# Designing a minibinder for a plant RBBP4-like protein

The target is the histone-binding protein RBBP4 N-terminal domain-containing protein from Mesangiospermae.

Target sequence: MVNSLSFNPFNEWILATASGDGTIKLFDLRKLSRSLHAFDNHEGEVFQVEWNPNLETVLASHAADKRVMIWDVSRIGEEQADEDAGDGPPELLFVHGGHTAKISELSWNPSEKWVVASVAEDNVLQIWEVAESIYSDDTSNSNNASFLST

Starting minibinder: QDFTFTFDGVNIRVNPDHPLVELQLELLREYLRRLEAKEPGTKFNRIVERAVRVLEEEVRERRRAAQ

Structure prediction before any mutation:
Amino acid sequence: MVNSLSFNPFNEWILATASGDGTIKLFDLRKLSRSLHAFDNHEGEVFQVEWNPNLETVLASHAADKRVMIWDVSRIGEEQADEDAGDGPPELLFVHGGHTAKISELSWNPSEKWVVASVAEDNVLQIWEVAESIYSDDTSNSNNASFLST
Amino acid sequence: QDFTFTFDGVNIRVNPDHPLVELQLELLREYLRRLEAKEPGTKFNRIVERAVRVLEEEVRERRRAAQ
């Protein structure tokens, strides 16, 4: 079951889906018969996915594991050190584990490009920012932006 | 239940049991006013506003229970 859809605001053909089977999938609307990529790092049903309105390759998701995950699709297929592989694939940029109840809503701040609001069913609101050290070490966004154009 | 956010580079934590909770709520309302002025009607702002209303109601309930 698909729980959420998010169309990429920079590329009209690119769609991300959140699924009850615990995956996020990227699709090209011109070739819907197969996905471009599947993100399967969440442990449980994925409820929402949302592209960043200011960063073409960045999306956020939340799932039954009470995690918000930040993904950078420009990093798909990058090589990583063996010790880093245990933390997830290279496209998994950040995991926010601050909620102790089921997350109900998530939104990027359209005015501050790395800021997220997330709300859980215990009514806890968290407004947080992905640290610059996480995203500024890598200029691959410009090098790998062509992934979304295929 | 704690609410946290950044306001002009300062992390603010809002706790319904905090002795200064009413000041904390005013700061959170000012944050929301600034968000609306910068870009009105966003989903982000609606999420924040709903959470503020829930927190305000919880504070009112705790004040009544403390009478």

Every structure and effect described here is a computer prediction, not a measurement.

1. Problem: Is binding impaired by V10→I + R50→Y in the binder? Solution: Not at all; predicted binding is greatly enhanced. The starting binder has no reliably modelled position on the target. Now loop residue I10 rests against target W128 and E129, while Y50 in helix 2 hydrogen-bonds to target N123. A larger hydrophobic group and a less flexible hydrogen-bonding side chain may both help. Both changes carry forward.

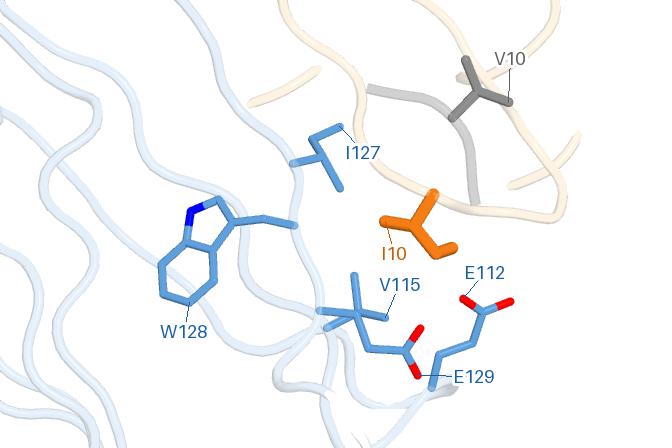
V10→I near target V115, I127, W128 and E129, with the old binder overlaid on the new pose (old side chain gray, new orange, target residues blue). The close-ups each come from a single predicted structure, whose polar contacts are dashed; the description keeps to bonds found in a majority of the models.

2. Problem: What is the impact of N11→D + V14→A? Solution: Predicted binding strength falls far below the best design so far. Binder loop residue 11 loses its backbone hydrogen bond with target I127 and lies against target W128 instead. In the binder's strand, A14 keeps the backbone bond with target L125. The new charge or alanine's weaker preference for strands may loosen this pairing.

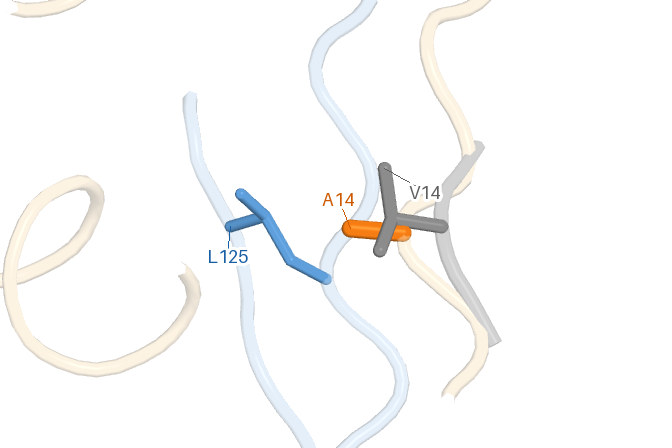
V14→A beside target L125.

3. Problem: If I introduce E39→D + Y50→R, does binding go down? Solution: Yes, predicted binding drops sharply. Binder loop residue E39 touches target P110 and hydrogen-bonds to S111, and binder Y50 bonds to target N123, but the variant cannot be placed reliably. Aspartate may be too short, or arginine a poor substitute for the ring.

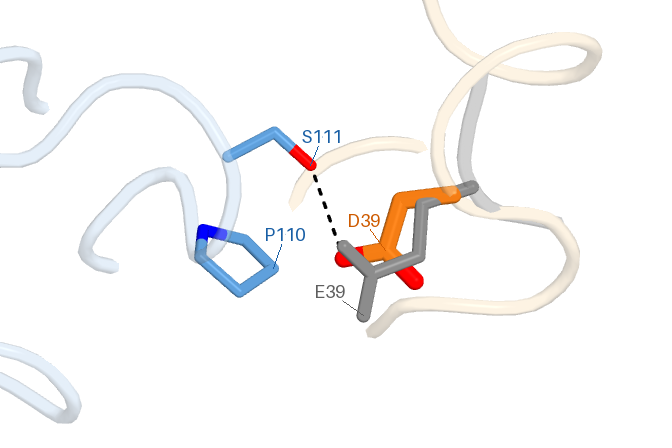
E39→D beside target P110 and S111.

4. Problem: What does R13→K + V54→Y do to the strength of the complex? Solution: It greatly weakens the modelled complex. Binder strand residue R13 lies against target V124 and Q126 and hydrogen-bonds to the G98 backbone. Lysine, lacking arginine's broad, flat tip, makes no lasting contact. In helix 2, Y54 still touches target N123, while binder I10 loses target E129.

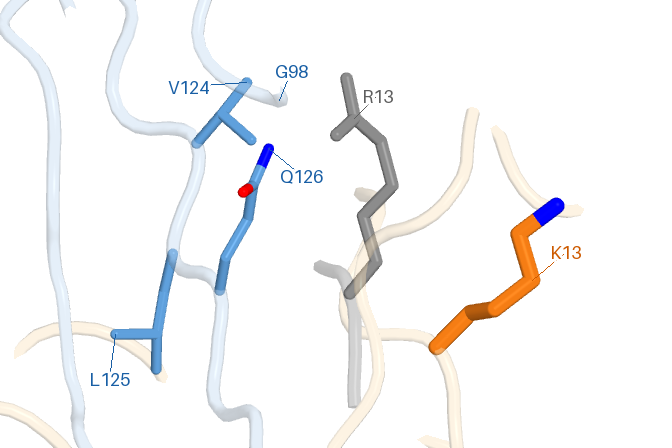
R13→K near target G98, V124 and Q126.

5. Problem: Does R13→H + K38→R impair binding? Solution: Yes, predicted binding is badly impaired, and no clear docking position remains. Histidine may not reach the target residues that binder R13 does. Binder K38, in helix 1, touches target S111 and forms a salt bridge with E112; arginine keeps that charge but alters the shape.

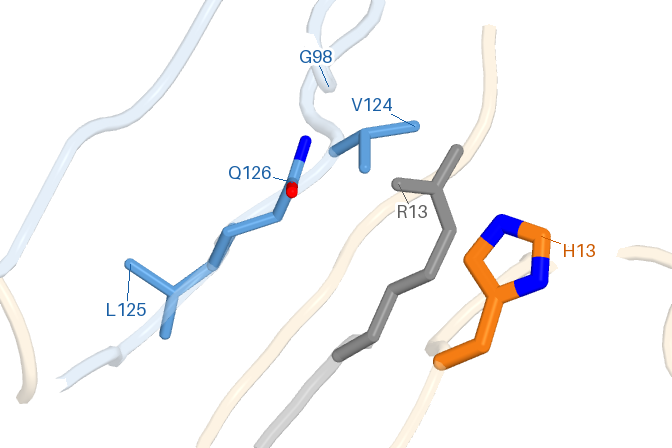
R13→H overlaid on the earlier pose, near target G98, V124 and Q126.

6. Problem: How does P16→L + K38→R affect binding strength? Solution: Computed strength decreases steeply, and the binder's placement becomes uncertain. Binder P16 sits against target N123, and its rigid ring may help shape its loop. The simultaneous change beside target E112 prevents blaming leucine alone.

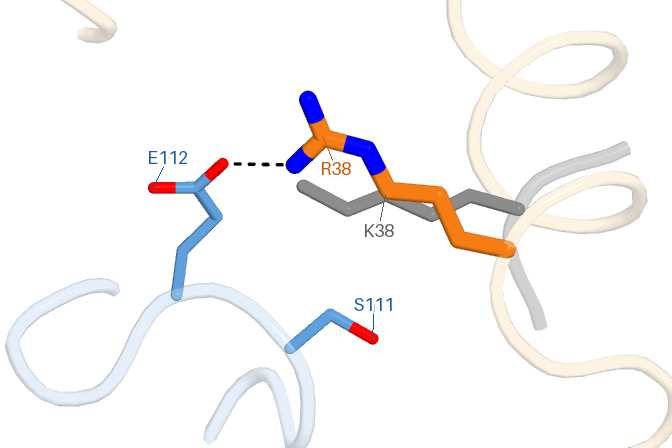
K38→R beside target S111 and E112.

7. Problem: If I make I12→F + Y50→L, does binding fall? Solution: Yes, it is predicted to fall a long way, with no dependable arrangement of the complex. Binder strand residue I12 both touches target I127 and pairs with its backbone, so phenylalanine may crowd it. Leucine also lacks the hydroxyl that binder Y50 can offer target N123.

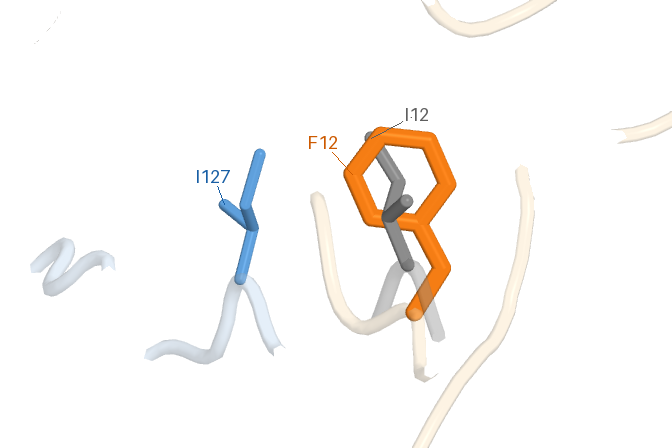
I12→F beside target I127.

8. Problem: What does V14→Y + V54→N do to the complex? Solution: The prediction is much weaker binding and no settled position. Binder V14 pairs with the backbone of target L125, where tyrosine may be too bulky. Asparagine, meanwhile, replaces a nonpolar surface that rests on target N123.

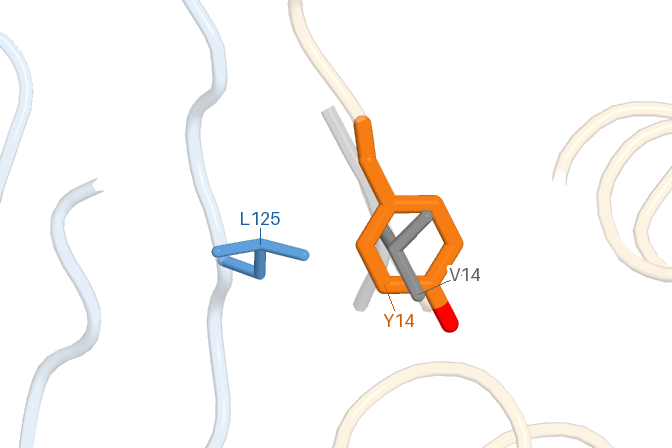
V14→Y beside target L125.

9. Problem: Is binding impaired by I10→M + I47→F? Solution: Yes, severely in the prediction, which no longer places the binder reliably. Binder I47, in helix 2, nestles among target E105, L106, S107 and V119, where a ring may not fit. Flexible methionine may also sit less firmly on target W128 and E129.

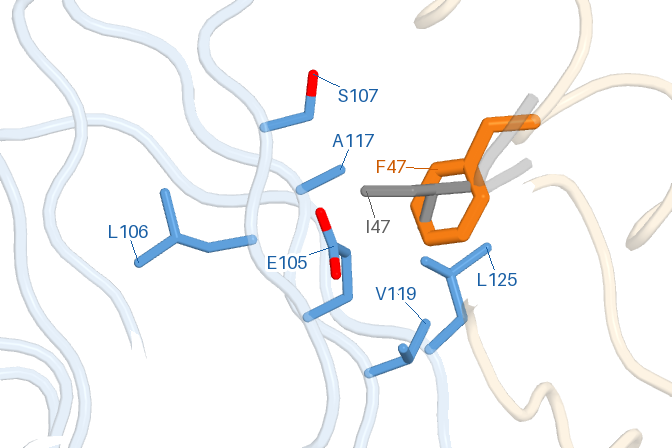
I47→F among target E105, L106, S107 and V119.

10. Problem: What impact does K38→E + K43→R have? Solution: Predicted binding strength increases. Binder E38 still touches target S111 but gives up the salt bridge with E112. In helix 2, R43 does what lysine did: it forms salt bridges with target E50 and E105, hydrogen-bonds to the L106 backbone and touches S107. Arginine may engage this acidic patch with better geometry, but the contacts alone do not explain the gain. Both changes join the best design so far.

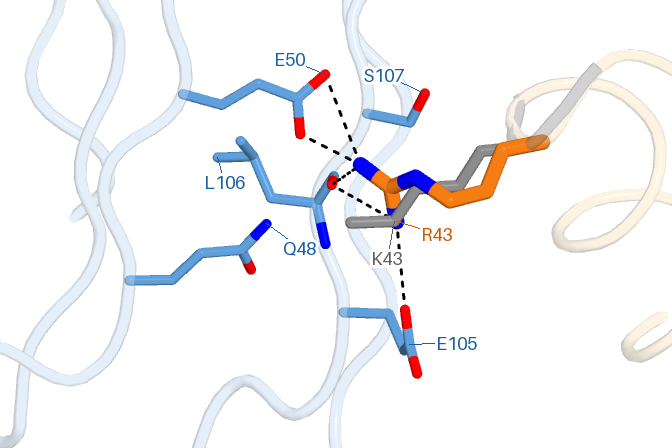
K43→R near target E50, E105, L106 and S107.

11. Problem: If I now add R13→K + Y31→R, does binding go down? Solution: Yes, modelled binding drops heavily and the docking becomes unreliable. Lysine again replaces the arginine lying on target V124 and Q126. Binder Y31, in helix 1, covers target I127, a hydrophobic residue that probably suits a ring better than a charge.

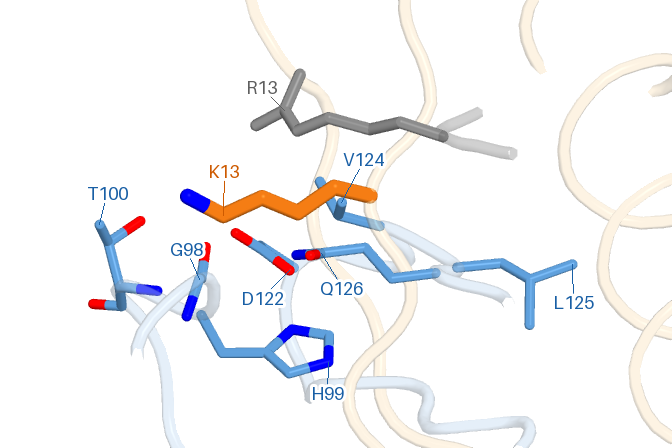
R13→K overlaid on the earlier pose, near target G98, V124 and Q126.

12. Problem: What does I12→L + F44→Y do to the complex's strength? Solution: It weakens the predicted complex considerably. Binder L12 keeps its contacts with target I127. In helix 2, F44 lies among target S107, W108, N109, V115, V116, A117 and I127; tyrosine loses V115, V116 and I127 and picks up P110. Its hydroxyl may be unwelcome in that nonpolar space. Binder I10 also loses target I127 and W128, and binder N15 loses target V124.

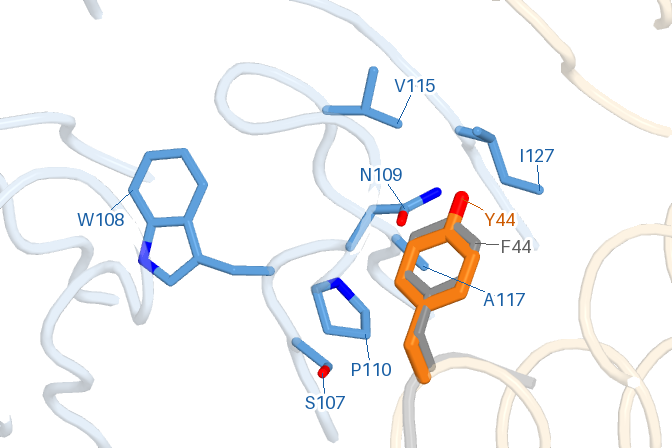
F44→Y among target S107, W108, P110, V115 and I127.

13. Problem: Does E39→H + F44→Q impair binding? Solution: Yes, computed binding is far poorer, without a trustworthy placement. Glutamine puts a polar amide where the binder's ring meets target V115 and I127, and histidine may not reproduce glutamate's hydrogen bond to target S111.

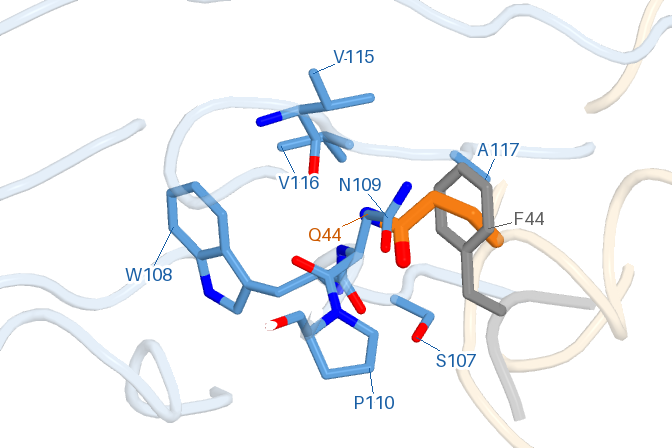
F44→Q overlaid on the earlier pose, among target S107, W108, V115 and A117.

14. Problem: How is binding strength affected by E39→M + V54→S? Solution: It decreases greatly in the model. Binder M39 touches target N109 and P110 but loses the S111 hydrogen bond, and the small S54 only grazes target N123. Perhaps with these holds loosened, the binder shifts: its F3 and V48 reach target N123 and L125 respectively, while its I10 leaves target V115, I127 and W128.

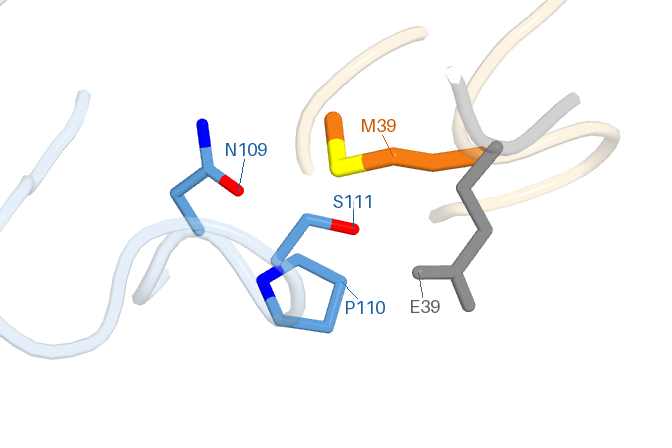
E39→M near target N109, P110 and S111.

15. Problem: If I try I10→F + I12→V, does binding decline? Solution: Yes, predicted binding drops, though less drastically. Binder F10 keeps target V115, gains E112 and E129 and bonds to the W128 backbone, but no longer nestles against I127 and W128. Binder V12 retains its contacts with target I127. Trading hydrophobic neighbours for charged ones may be the cost.

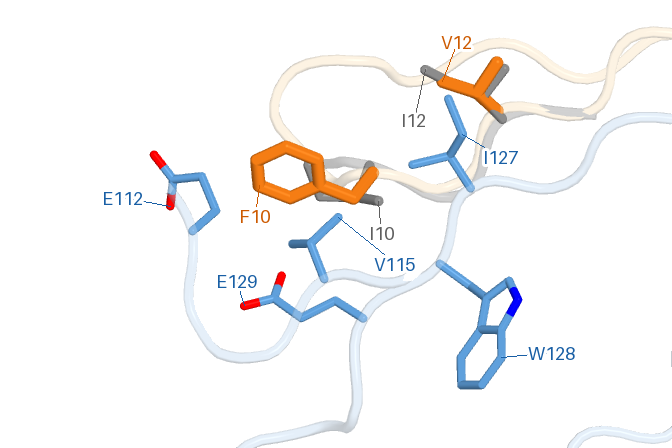
I10→F + I12→V near target E112, V115, I127, W128 and E129.

16. Problem: What does E38→R + Y50→R do to the complex? Solution: It is expected to weaken it greatly. Binder R38 gains a salt bridge with target E112 and a hydrogen bond to the S111 backbone, but binder R50 loses target N123 and merely brushes E105. Binder P16, R43 and F44 lose target N123, S107 and I127 respectively, although binder V48 gains I127. The new bonds apparently cannot offset these losses.

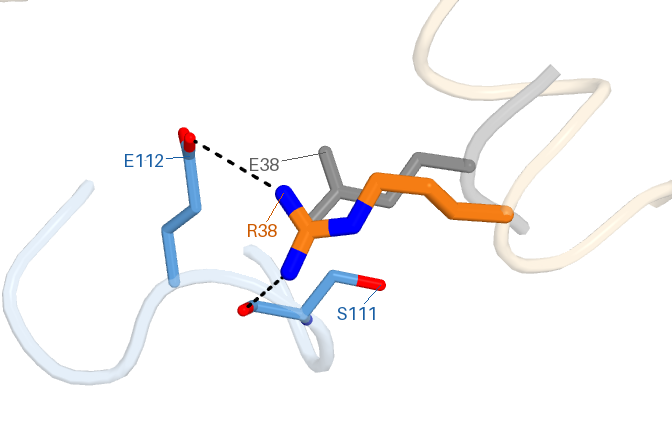
E38→R beside target S111 and E112.

The best design overall is design 10, which carries V10→I + K38→E + K43→R + R50→Y. Its interface is confidently modelled, and its predicted binding is far better than the starting binder's.

Final sequence: QDFTFTFDGINIRVNPDHPLVELQLELLREYLRRLEAEEPGTRFNRIVEYAVRVLEEEVRERRRAAQ

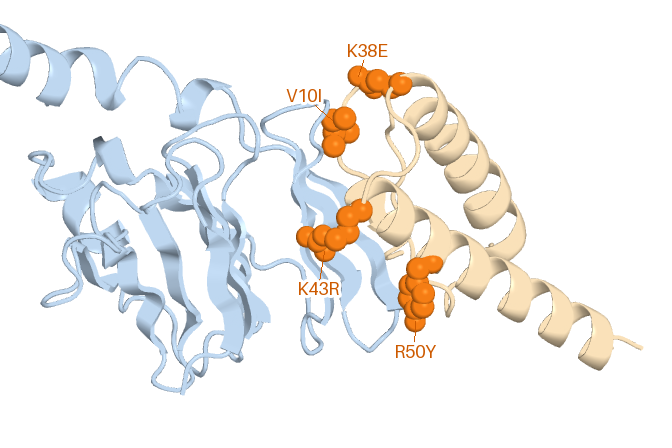
The final complex, with the target pale blue, the binder pale orange and side chains that differ from the start as orange spheres.

So what does this target want? The predictions favor a binder whose residues 11, 12 and 14 pair backbone to backbone with target L125 and I127, supported by hydrophobic I10 and I12 and by arginine at 13. From helix 2, they favor arginine at 43 facing target E50 and E105, phenylalanine at 44 against target V115 and I127, and isoleucine at 47 beside target V119. Binder Y50 and V54 meet target N123, and binder E39 hydrogen-bonds to target S111.

Because the changes come in pairs, each single preference is an inference. Still, the predictions argue against polar groups at binder position 44, aromatic rings at 10, 12, 14 or 47, shorter side chains at 13, and giving up the hydrogen bonds at 39 and 50. A salt bridge to target E112 appears dispensable.